# Fitting an antibody to a patch of grease and acid

How does an antibody grip a surface where hydrophobic side chains lie among aspartates? Covering the greasy groups is favorable, but stripping water from a carboxylate is costly unless a polar partner takes its place. That is the problem posed by a mostly helical site on phosphoenolpyruvate--glycerone phosphotransferase from Lactobacillales.

Target sequence: MSNLLILVSHSPQITEGLKELLETMVPDDNNRFEVIAAGGTDDGEIGTSVNRILDPILANPDKEIFIFTDMGSAVLSAETALDFLDDDAKSHTHLVKGPLVEGAYVGAVQSTIDRTPEELLQAVKKQS

Starting antibody Fv: VH: QVQLQESGPGLVKPSQTLSLTCSFSGFSLDELESAVGWIRQPSGKGLEWLAYIDWEGNTYYNPSLKSRLTISKDTSKNQVSLKITSVTAADTAVYFCARARLNIIQYWGQGTLVTVSS VL: DIQMTQSTSSLSASVGDRVTITCRASQRIEHYVAWYQQKPGKAVKLLIYYMYQRQSGVPSRFSGSGSGTDYTLTISSLQQEDFATYFCQQIYSPPYTFGQGTKLEIK

Folding the sequences together gives this model.
């Protein structure tokens, strides 16, 4: 099963840059993770969009989903997206605590090895 | 407990301005992605979306009525108001207040009938 | 403006029937569809949003699906309380238009 890593920041460029970094620096021969850059508003401006977070979740019902955020307003948007999930979708979606860049890197690495969601979350916590 | 209550004039004469007020409780319009607005339903007909005012104060209007519509909020009173100018018989309908989040209408008021008649 | 078309204005069915109600969008709107139930004398009730997400408190016999620009609301085993008028709505872009409604009547 592959993981979906959703990156949330008020800057679309931060999340696009982090996506490129993860895809380049973390070898993924078995396609164990996919990265979604969900920063910025729907129009590509500074801010956040609950729908940019929610849409990938709804499109990937068979993946374990990990959401990484940078700031308080990004956390609020991610929490709001979780409020709109039914119980099934919510059971496989995880809001990851910790710094965006370091957390997402650890999350990508952990996705390439056999980890439970709990083990992945614990690994991110230890690195912060 | 989310509640929405419409109030309005019942009867309005043609060419006058229709004023509606929605009083609500159980949520704050300041919540992220919240909107409050108005939908109407002429007798025996479908639903027509009219306007939203969102948590940032942005307003959104149905283009077919845009020049006649004004939506506003009074956060201190937990109220949202709609005005429709220059009414005609075509504006006769039940008017619903609605609370939406992400444009999904989660709660509707019971509706208030407004009749436009000489 | 995006038009939502419910071509069937009225359906007759019996308790226990499986019922489908369809709605077509005039353009692609992805999963941005909601379904509502309206009964006389009662507040309109949200059933399904984002095409298939069931609102809290809505019975599991209600489900939604879609393909292309066609969207369906399904009631798997009709109950007496389900006789009502059903509306689809696109929530993709303003104006957030509704279908004309489909009245579900007892046979």
């Amino acid at each position: 099963m592959s993981n979906l890593l959703i990156l949330v920041s008020h800057s679309p460029q931060i999340t696009e840059g982090l996506k490129e970094l993860l895809e380049t620096m973390v070898p993924d021969d078995n396609n164990r993770f996919e990265v979604i850059a969900a920063g910025g508003t729907d129009d590509g401006e500074i801010g956040t969009s609950v729908n940019r977070i929610l849409d990938p979740i709804l499109a990937n019902p068979d993946k374990e989903i990990f959401i990484f955020t940078d700031m308080g307003s990004a956390v609020l948007s991610a929490e709001t997206a979780l409020d709109f999930l039914d119980d099934d979708a919510k059971s496989h979606t995880h809001l990851v605590k910790g710094p965006l860049v370091e957390g997402a890197y650890v999350g990508a690495v952990q996705s390439t090895i056999d980890r439970t969601p709990e083990e992945l979350l614990q690994a991110v916590k230890k690195q912060s | 407990q989310v509640q929405l209550q419409e109030s309005g004039p019942g009867l309005v004469k043609p060419s006058q301005t229709l004023s509606l007020t929605c009083s609500f409780s159980g949520f704050s319009l300041d919540e992220l992605e919240s909107a409050v607005g108005w939908i109407r339903q002429p007798s025996g007909k479908g639903l027509e979306w009219l306007a939203y005012i969102d948590w940032e104060g942005n307003t959104y209007y149905n283009p077919s009525l845009k020049s006649r519509l004004t939506i506003s909020k009074d956060t201190s009173k937990n109220q949202v108001s709609l005005k429709i100018t220059s009414v005609t018989a075509a504006d006769t309908a039940v008017y619903f207040c609605a609370r939406a989040r992400l444009n999904i209408i989660q709660y509707w008021g019971q509706g208030t009938l407004v009749t436009v008649s000489s | 403006d995006i038009q939502m078309t419910q071509s069937t204005s009225s359906l007759s069915a019996s308790v226990g029937d499986r019922v489908t109600i369809t709605c077509r969008a005039s353009q692609r709107i992805e999963h941005y569809v909601a379904w509502y139930q309206q009964k006389p004398g009662k507040a309109v009730k949200l059933l399904i949003y984002y095409m298939y997400q069931r609102q809290s408190g809505v019975p599991s016999r209600f489900s939604g699906s879609g393909s292309g620009t066609d969207y369906t609301l399904t009631i798997s085993s009709l109950q007496q309380e389900d006789f009502a008028t059903y509306f689809c709505q696109q929530i993709y872009s303003p104006p957030y238009t509704f279908g004309q409604g489909t009245k579900l009547e007892i046979k």

Residues are numbered sequentially along each chain, without a standard antibody scheme. Every structure and outcome here reflects how a prediction model sees the interface, and none comes from an experiment. Each step alters the best design so far, called the incumbent, and is judged against it.

## 1. Removing a carbon and a hydroxyl

What happens if we change heavy-chain isoleucine 104 to valine and light-chain tyrosine 52 to phenylalanine? The isoleucine rests against target Phe84, while the tyrosine lies on target Leu58 and hydrogen-bonds to its backbone.

The pair is predicted to boost binding, and both changes are kept. Val104 still meets Phe84, Phe52 stays on Leu58 without the hydrogen bond, and light-chain Arg54 gains a backbone hydrogen bond to target Asp86. The hydroxyl appears dispensable, though neither change can be credited alone.

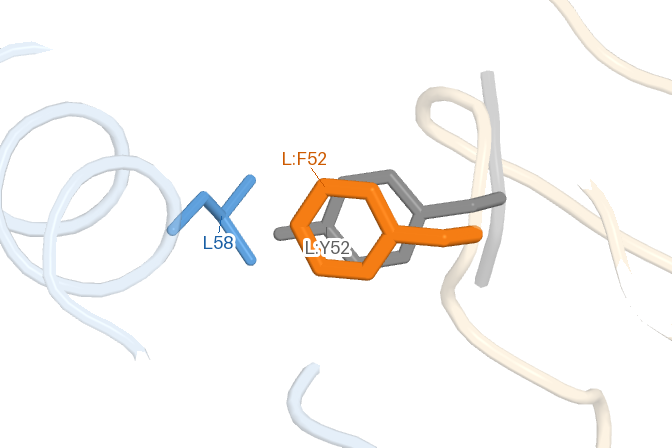
Light-chain tyrosine 52 to phenylalanine beside target Leu58, with the old side chain gray, the new one orange and the target blue. Throughout, dashed lines are the polar contacts of just the one model drawn; the description keeps to bonds found in a majority of the models.

## 2. Methionine in the third heavy-chain loop

Heavy-chain residue 101 only grazes target Thr80 and Phe84 in the incumbent. What comes of changing arginine 101 to methionine?

The variant is expected to be a stronger binder and becomes the incumbent. Met101 settles against Phe84, although light-chain Tyr50 loses contact with target Leu54. A flexible, uncharged side chain probably suits this aromatic surface because it is cheaper to bury than arginine.

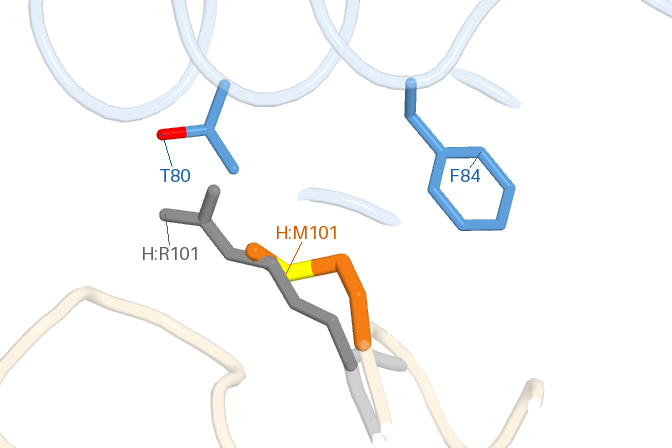
Heavy-chain arginine 101 to methionine, with target Thr80 and Phe84.

## 3. Two charges and a ring

Suppose we change heavy-chain leucine 32 to glutamate, heavy-chain methionine 101 to arginine and light-chain histidine 31 to phenylalanine. On the target, the leucine touches Val50, Leu76, Ser77 and Thr80, the methionine meets Phe84, and the histidine hydrogen-bonds to Asp55. Which way does the prediction move?

This is a far poorer predicted binder, so the incumbent stays. Glu32 hydrogen-bonds to Thr80, Arg101 contacts Phe84, and Phe31 lies against target Leu58. Light-chain Tyr50 regains target Leu54 but loses its hydrogen bond to target Asn51. Undoing step 2 plausibly contributes, as may the lost hydrogen bonds and leucine contacts, but their shares cannot be separated.

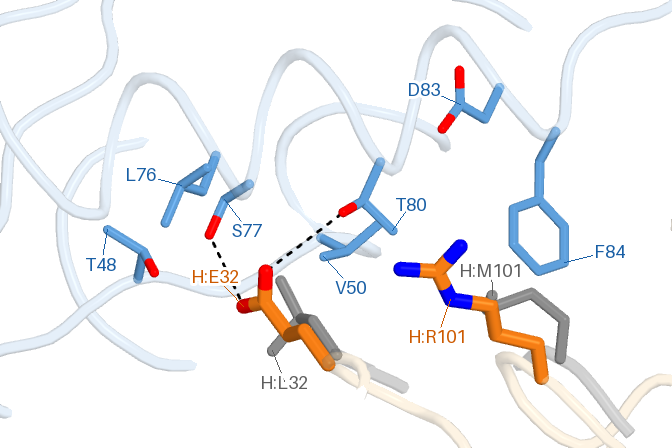
Heavy-chain leucine 32 to glutamate and methionine 101 to arginine, with target residues including Val50, Leu76, Thr80 and Phe84.

## 4. Three leucines

What if we change heavy-chain glutamate 33 to leucine, light-chain phenylalanine 52 to leucine and light-chain arginine 54 to leucine? Glu33 leans on target Val50. In this model Phe52 just brushes target Asp86, to which Arg54 makes its backbone hydrogen bond.

Together they are predicted to diminish binding sharply and are discarded. The model cannot place the antibody reliably, so there are no new contacts to explain the loss.

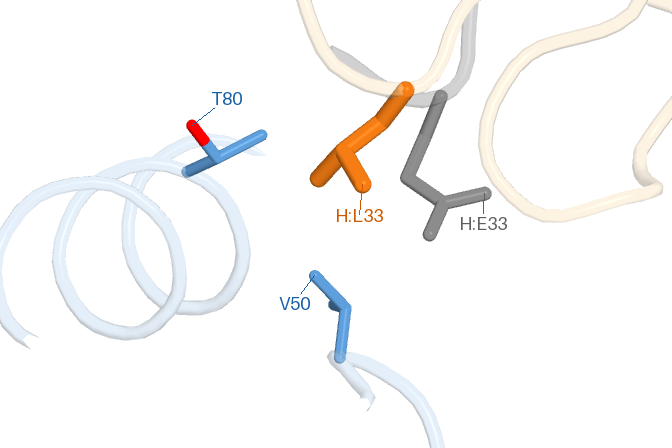
Heavy-chain glutamate 33 to leucine, with target Val50 and Thr80.

## 5. Arginine in the first light-chain loop

Light-chain Tyr32 hydrogen-bonds to target Asp55. How does the design fare if we change tyrosine 32 to arginine?

The change is predicted to be helpful and is carried forward. Arg32 forms a salt bridge with Asp55, while light-chain His31 gives up its hydrogen bond to that residue. Arginine offers a carboxylate both hydrogen bond donors and an opposite charge, which likely outweighs the loss.

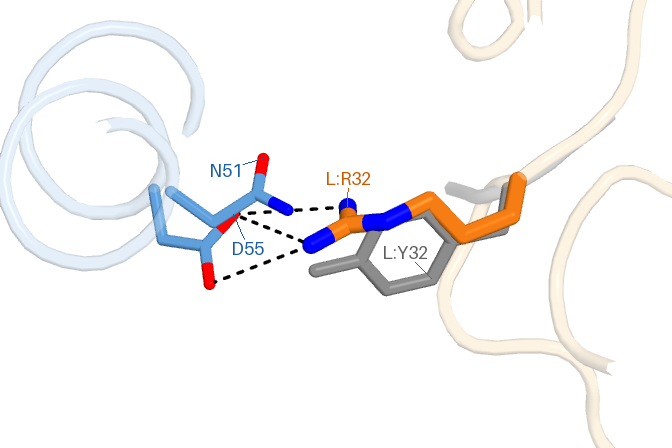
Light-chain tyrosine 32 to arginine, with target Asn51 and Asp55.

## 6. An amide for a phenol

What should we expect from changing light-chain tyrosine 50 to asparagine? The tyrosine hydrogen-bonds to target Asn51 and lies against target Leu58 and Phe84.

The result is expected to be a much weaker binder, and the tyrosine stays. Asn50 keeps only the Phe84 contact, and light-chain Met51 replaces Phe52 against Leu58. Asparagine can form hydrogen bonds, but it seems too short to span the polar and hydrophobic partners that tyrosine reaches.

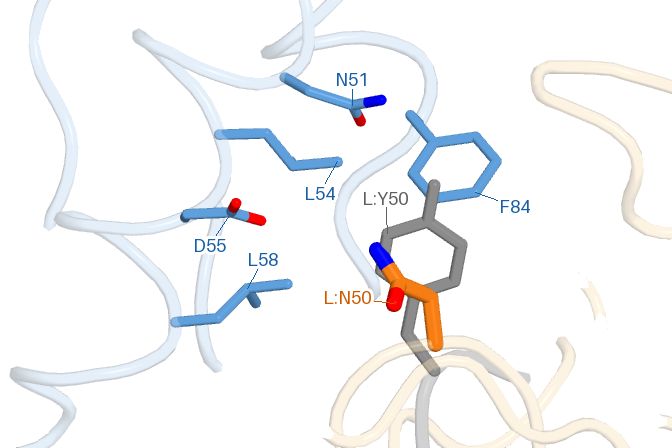
Light-chain tyrosine 50 to asparagine, with target residues including Asn51, Leu58 and Phe84.

## 7. Tyrosine in the second light-chain loop

Light-chain Arg54 reaches target Asp86 through a backbone hydrogen bond. Does it matter if we change arginine 54 to tyrosine?

It is predicted to be harmful, so the incumbent stands. The backbone bond survives, and heavy-chain Glu33 even gains contact with target Thr80, so the contacts do not explain the decline. One possibility is that arginine's charge helps at a distance near this acidic stretch of the target.

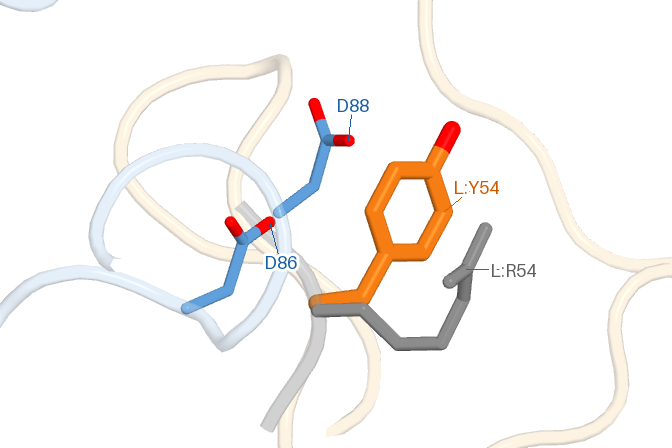
Light-chain arginine 54 to tyrosine, with target Asp86 and Asp88.

## 8. Histidine in the first heavy-chain loop

What follows from changing heavy-chain leucine 32 to histidine, given that the leucine sits against target Val50, Leu76 and Thr80?

The swap is predicted to be harmless but brings no clear gain, and leucine is retained. His32 touches Leu76 and target Ser77 and hydrogen-bonds to Thr80, which heavy-chain Glu33 now also meets. These additions may offset the lost Val50 contact.

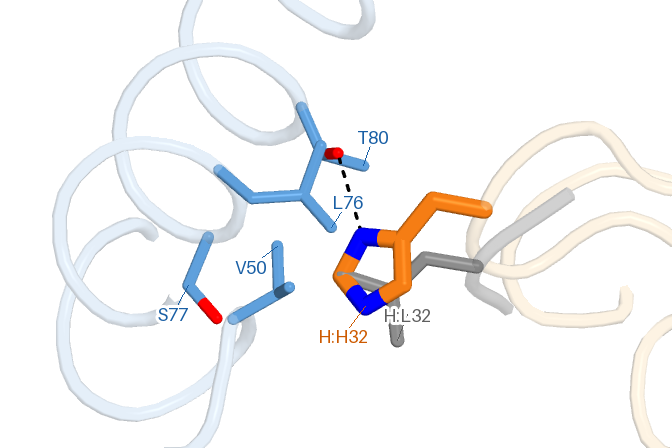
Heavy-chain leucine 32 to histidine, with target Val50, Leu76, Ser77 and Thr80.

## 9. Histidine in the first light-chain loop

And if we change light-chain arginine 32 to histidine? This arginine holds the salt bridge to target Asp55.

The variant is a much poorer predicted binder and is set aside. His32 hardly reaches Asp55. Elsewhere, heavy-chain Leu32 loses target Thr80 and light-chain Tyr50 picks up target Leu54. Histidine is mostly neutral and shorter than arginine or tyrosine, so it probably supplies neither the charge nor the reach that this position rewards.

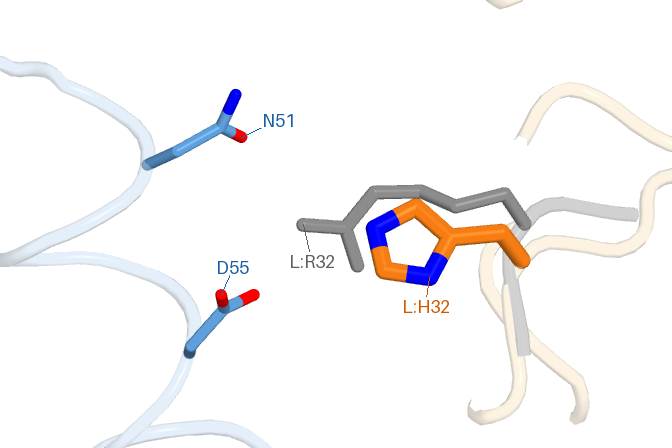
Light-chain arginine 32 to histidine, with target Asn51 and Asp55.

## 10. Neighboring arginines

How does this acidic target respond if we change light-chain tyrosine 49 to arginine and tyrosine 50 to arginine? Tyr49, a framework residue, rests on target Phe84 and hydrogen-bonds to its backbone. Tyr50 links target Asn51, Leu58 and Phe84.

The double change is predicted to diminish binding greatly and is dropped. No dependable arrangement of the complex emerges. Added positive charge apparently cannot replace these rings, though this step does not tell us which one matters.

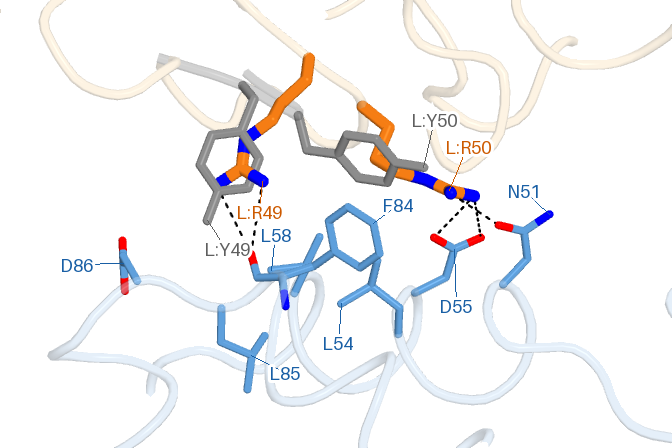
Light-chain tyrosine 49 to arginine and tyrosine 50 to arginine, with target residues including Asn51, Leu58, Phe84 and Asp86.

## 11. Arginine in the framework

What about changing only light-chain tyrosine 49 to arginine, at the position that both presses on target Phe84 and bonds to its backbone?

Even alone, this is predicted to be very harmful, and the incumbent remains. The model again finds no trustworthy placement. Replacing Tyr49 is thus enough for a large predicted loss, perhaps because a flexible, charged chain cannot reproduce its fit against Phe84.

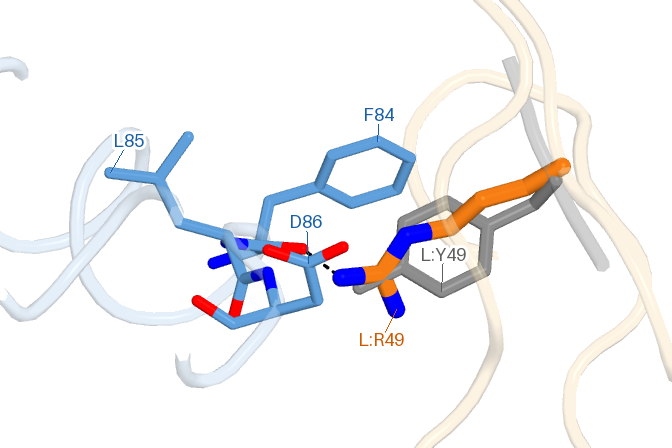
Light-chain tyrosine 49 to arginine, with target Phe84, Leu85 and Asp86.

## 12. Nonpolar changes in both chains

Consider changing heavy-chain valine 104 to methionine, light-chain tyrosine 50 to leucine and light-chain glutamine 53 to valine. On the target, Val104 touches Phe84, Tyr50 engages Asn51, Leu58 and Phe84, and Gln53 contacts Leu58 and Asp86, hydrogen-bonding to the latter's backbone. Where does this leave us?

We get what is expected to be a far weaker binder, and nothing is kept. Its position on the target is too uncertain to read contacts from. Neither leucine nor valine can make the old side-chain hydrogen bonds, which is a plausible cause, but the longer methionine could also contribute.

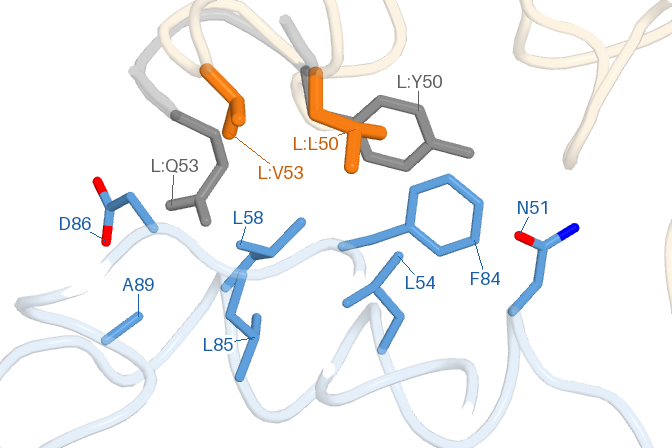
Light-chain tyrosine 50 to leucine and glutamine 53 to valine, with target residues including Asn51, Leu58, Phe84 and Asp86.

## 13. Leucine in the framework

Light-chain Tyr49 offers target Phe84 a ring and a hydrogen bond. What happens if we change tyrosine 49 to leucine?

This is predicted to diminish binding severely, so the tyrosine is retained. The model settles on no convincing complex. With both arginine and leucine faring badly, the position seems to need tyrosine's ring, its hydroxyl or both.

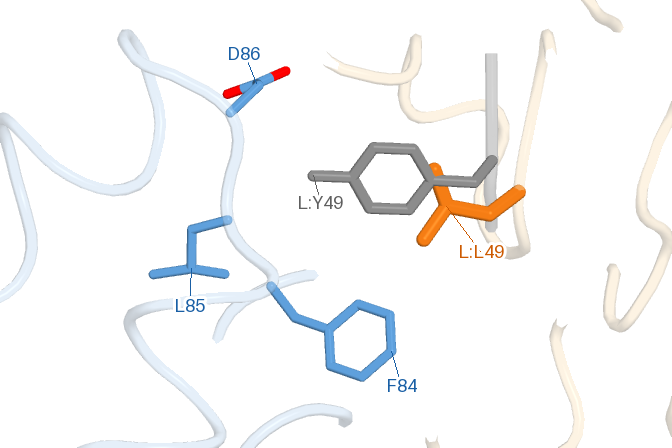
Light-chain tyrosine 49 to leucine, with target Phe84, Leu85 and Asp86.

## 14. Changes across three loops

What results from changing heavy-chain serine 34 to asparagine, light-chain phenylalanine 52 to methionine and light-chain isoleucine 91 to valine? Phe52 lies against target Leu58, while the other two have no consistent contact with the target.

The combination is a better predicted binder and becomes the incumbent. Met52 only skims target Asp86, Asn34 and Val91 make no lasting target contact, and heavy-chain Met101 gains target Thr80. The contacts explain little here. The loops may shift subtly, but no single change can claim the gain.

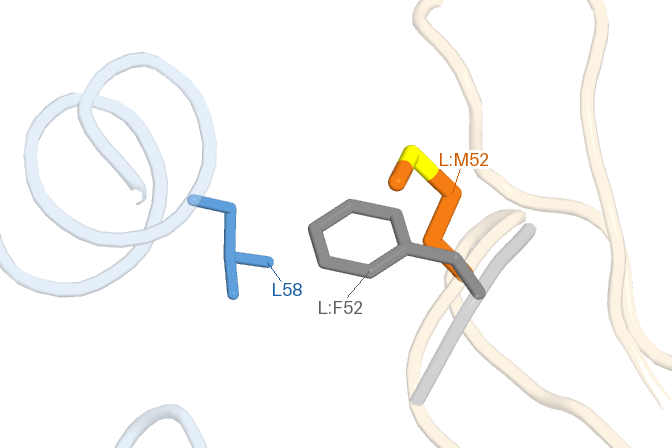
Light-chain phenylalanine 52 to methionine, with target Leu58.

## What does this target want?

The best design overall comes from step 14: VH: QVQLQESGPGLVKPSQTLSLTCSFSGFSLDELENAVGWIRQPSGKGLEWLAYIDWEGNTYYNPSLKSRLTISKDTSKNQVSLKITSVTAADTAVYFCARAMLNVIQYWGQGTLVTVSS VL: DIQMTQSTSSLSASVGDRVTITCRASQRIEHRVAWYQQKPGKAVKLLIYYMMQRQSGVPSRFSGSGSGTDYTLTISSLQQEDFATYFCQQVYSPPYTFGQGTKLEIK

It carries heavy-chain Asn34, Met101 and Val104 and light-chain Arg32, Met52 and Val91. It is expected to be a far stronger binder than the starting antibody, and its interface is modelled with confidence.

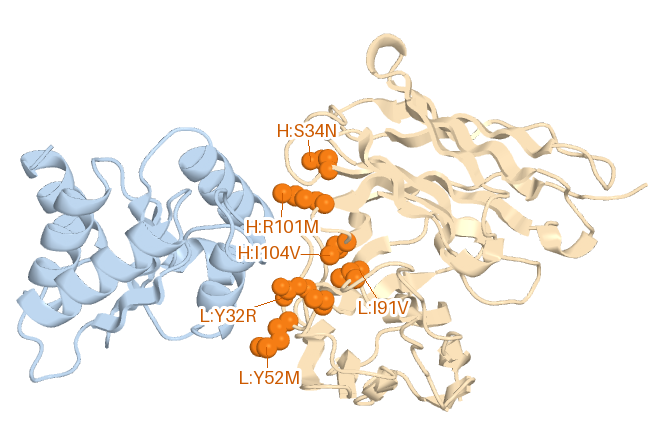
The whole final complex, with the target pale blue, the binder pale orange and side chains that differ from the start as orange spheres.

The predictions favor surrounding target Phe84 with nonpolar side chains at heavy-chain positions 101, 102 and 104, here methionine, leucine and valine, together with tyrosines at light-chain positions 49 and 50. Those tyrosines combine hydrophobic contact with hydrogen bonding, and every variant that replaces either is a much poorer predicted binder. Heavy-chain position 32, near target Leu76 and Thr80, accepts leucine or histidine.

For the acids, the predictions favor a long, positive side chain at light-chain position 32, facing target Asp55. Near target Asp86, they prefer arginine to tyrosine at light-chain position 54, and light-chain Gln53 supplies a hydrogen bond, though it is never tested alone. They argue against shortening the partner of Asp55, returning arginine to heavy-chain position 101, or trading the two tyrosines for charged or purely greasy side chains.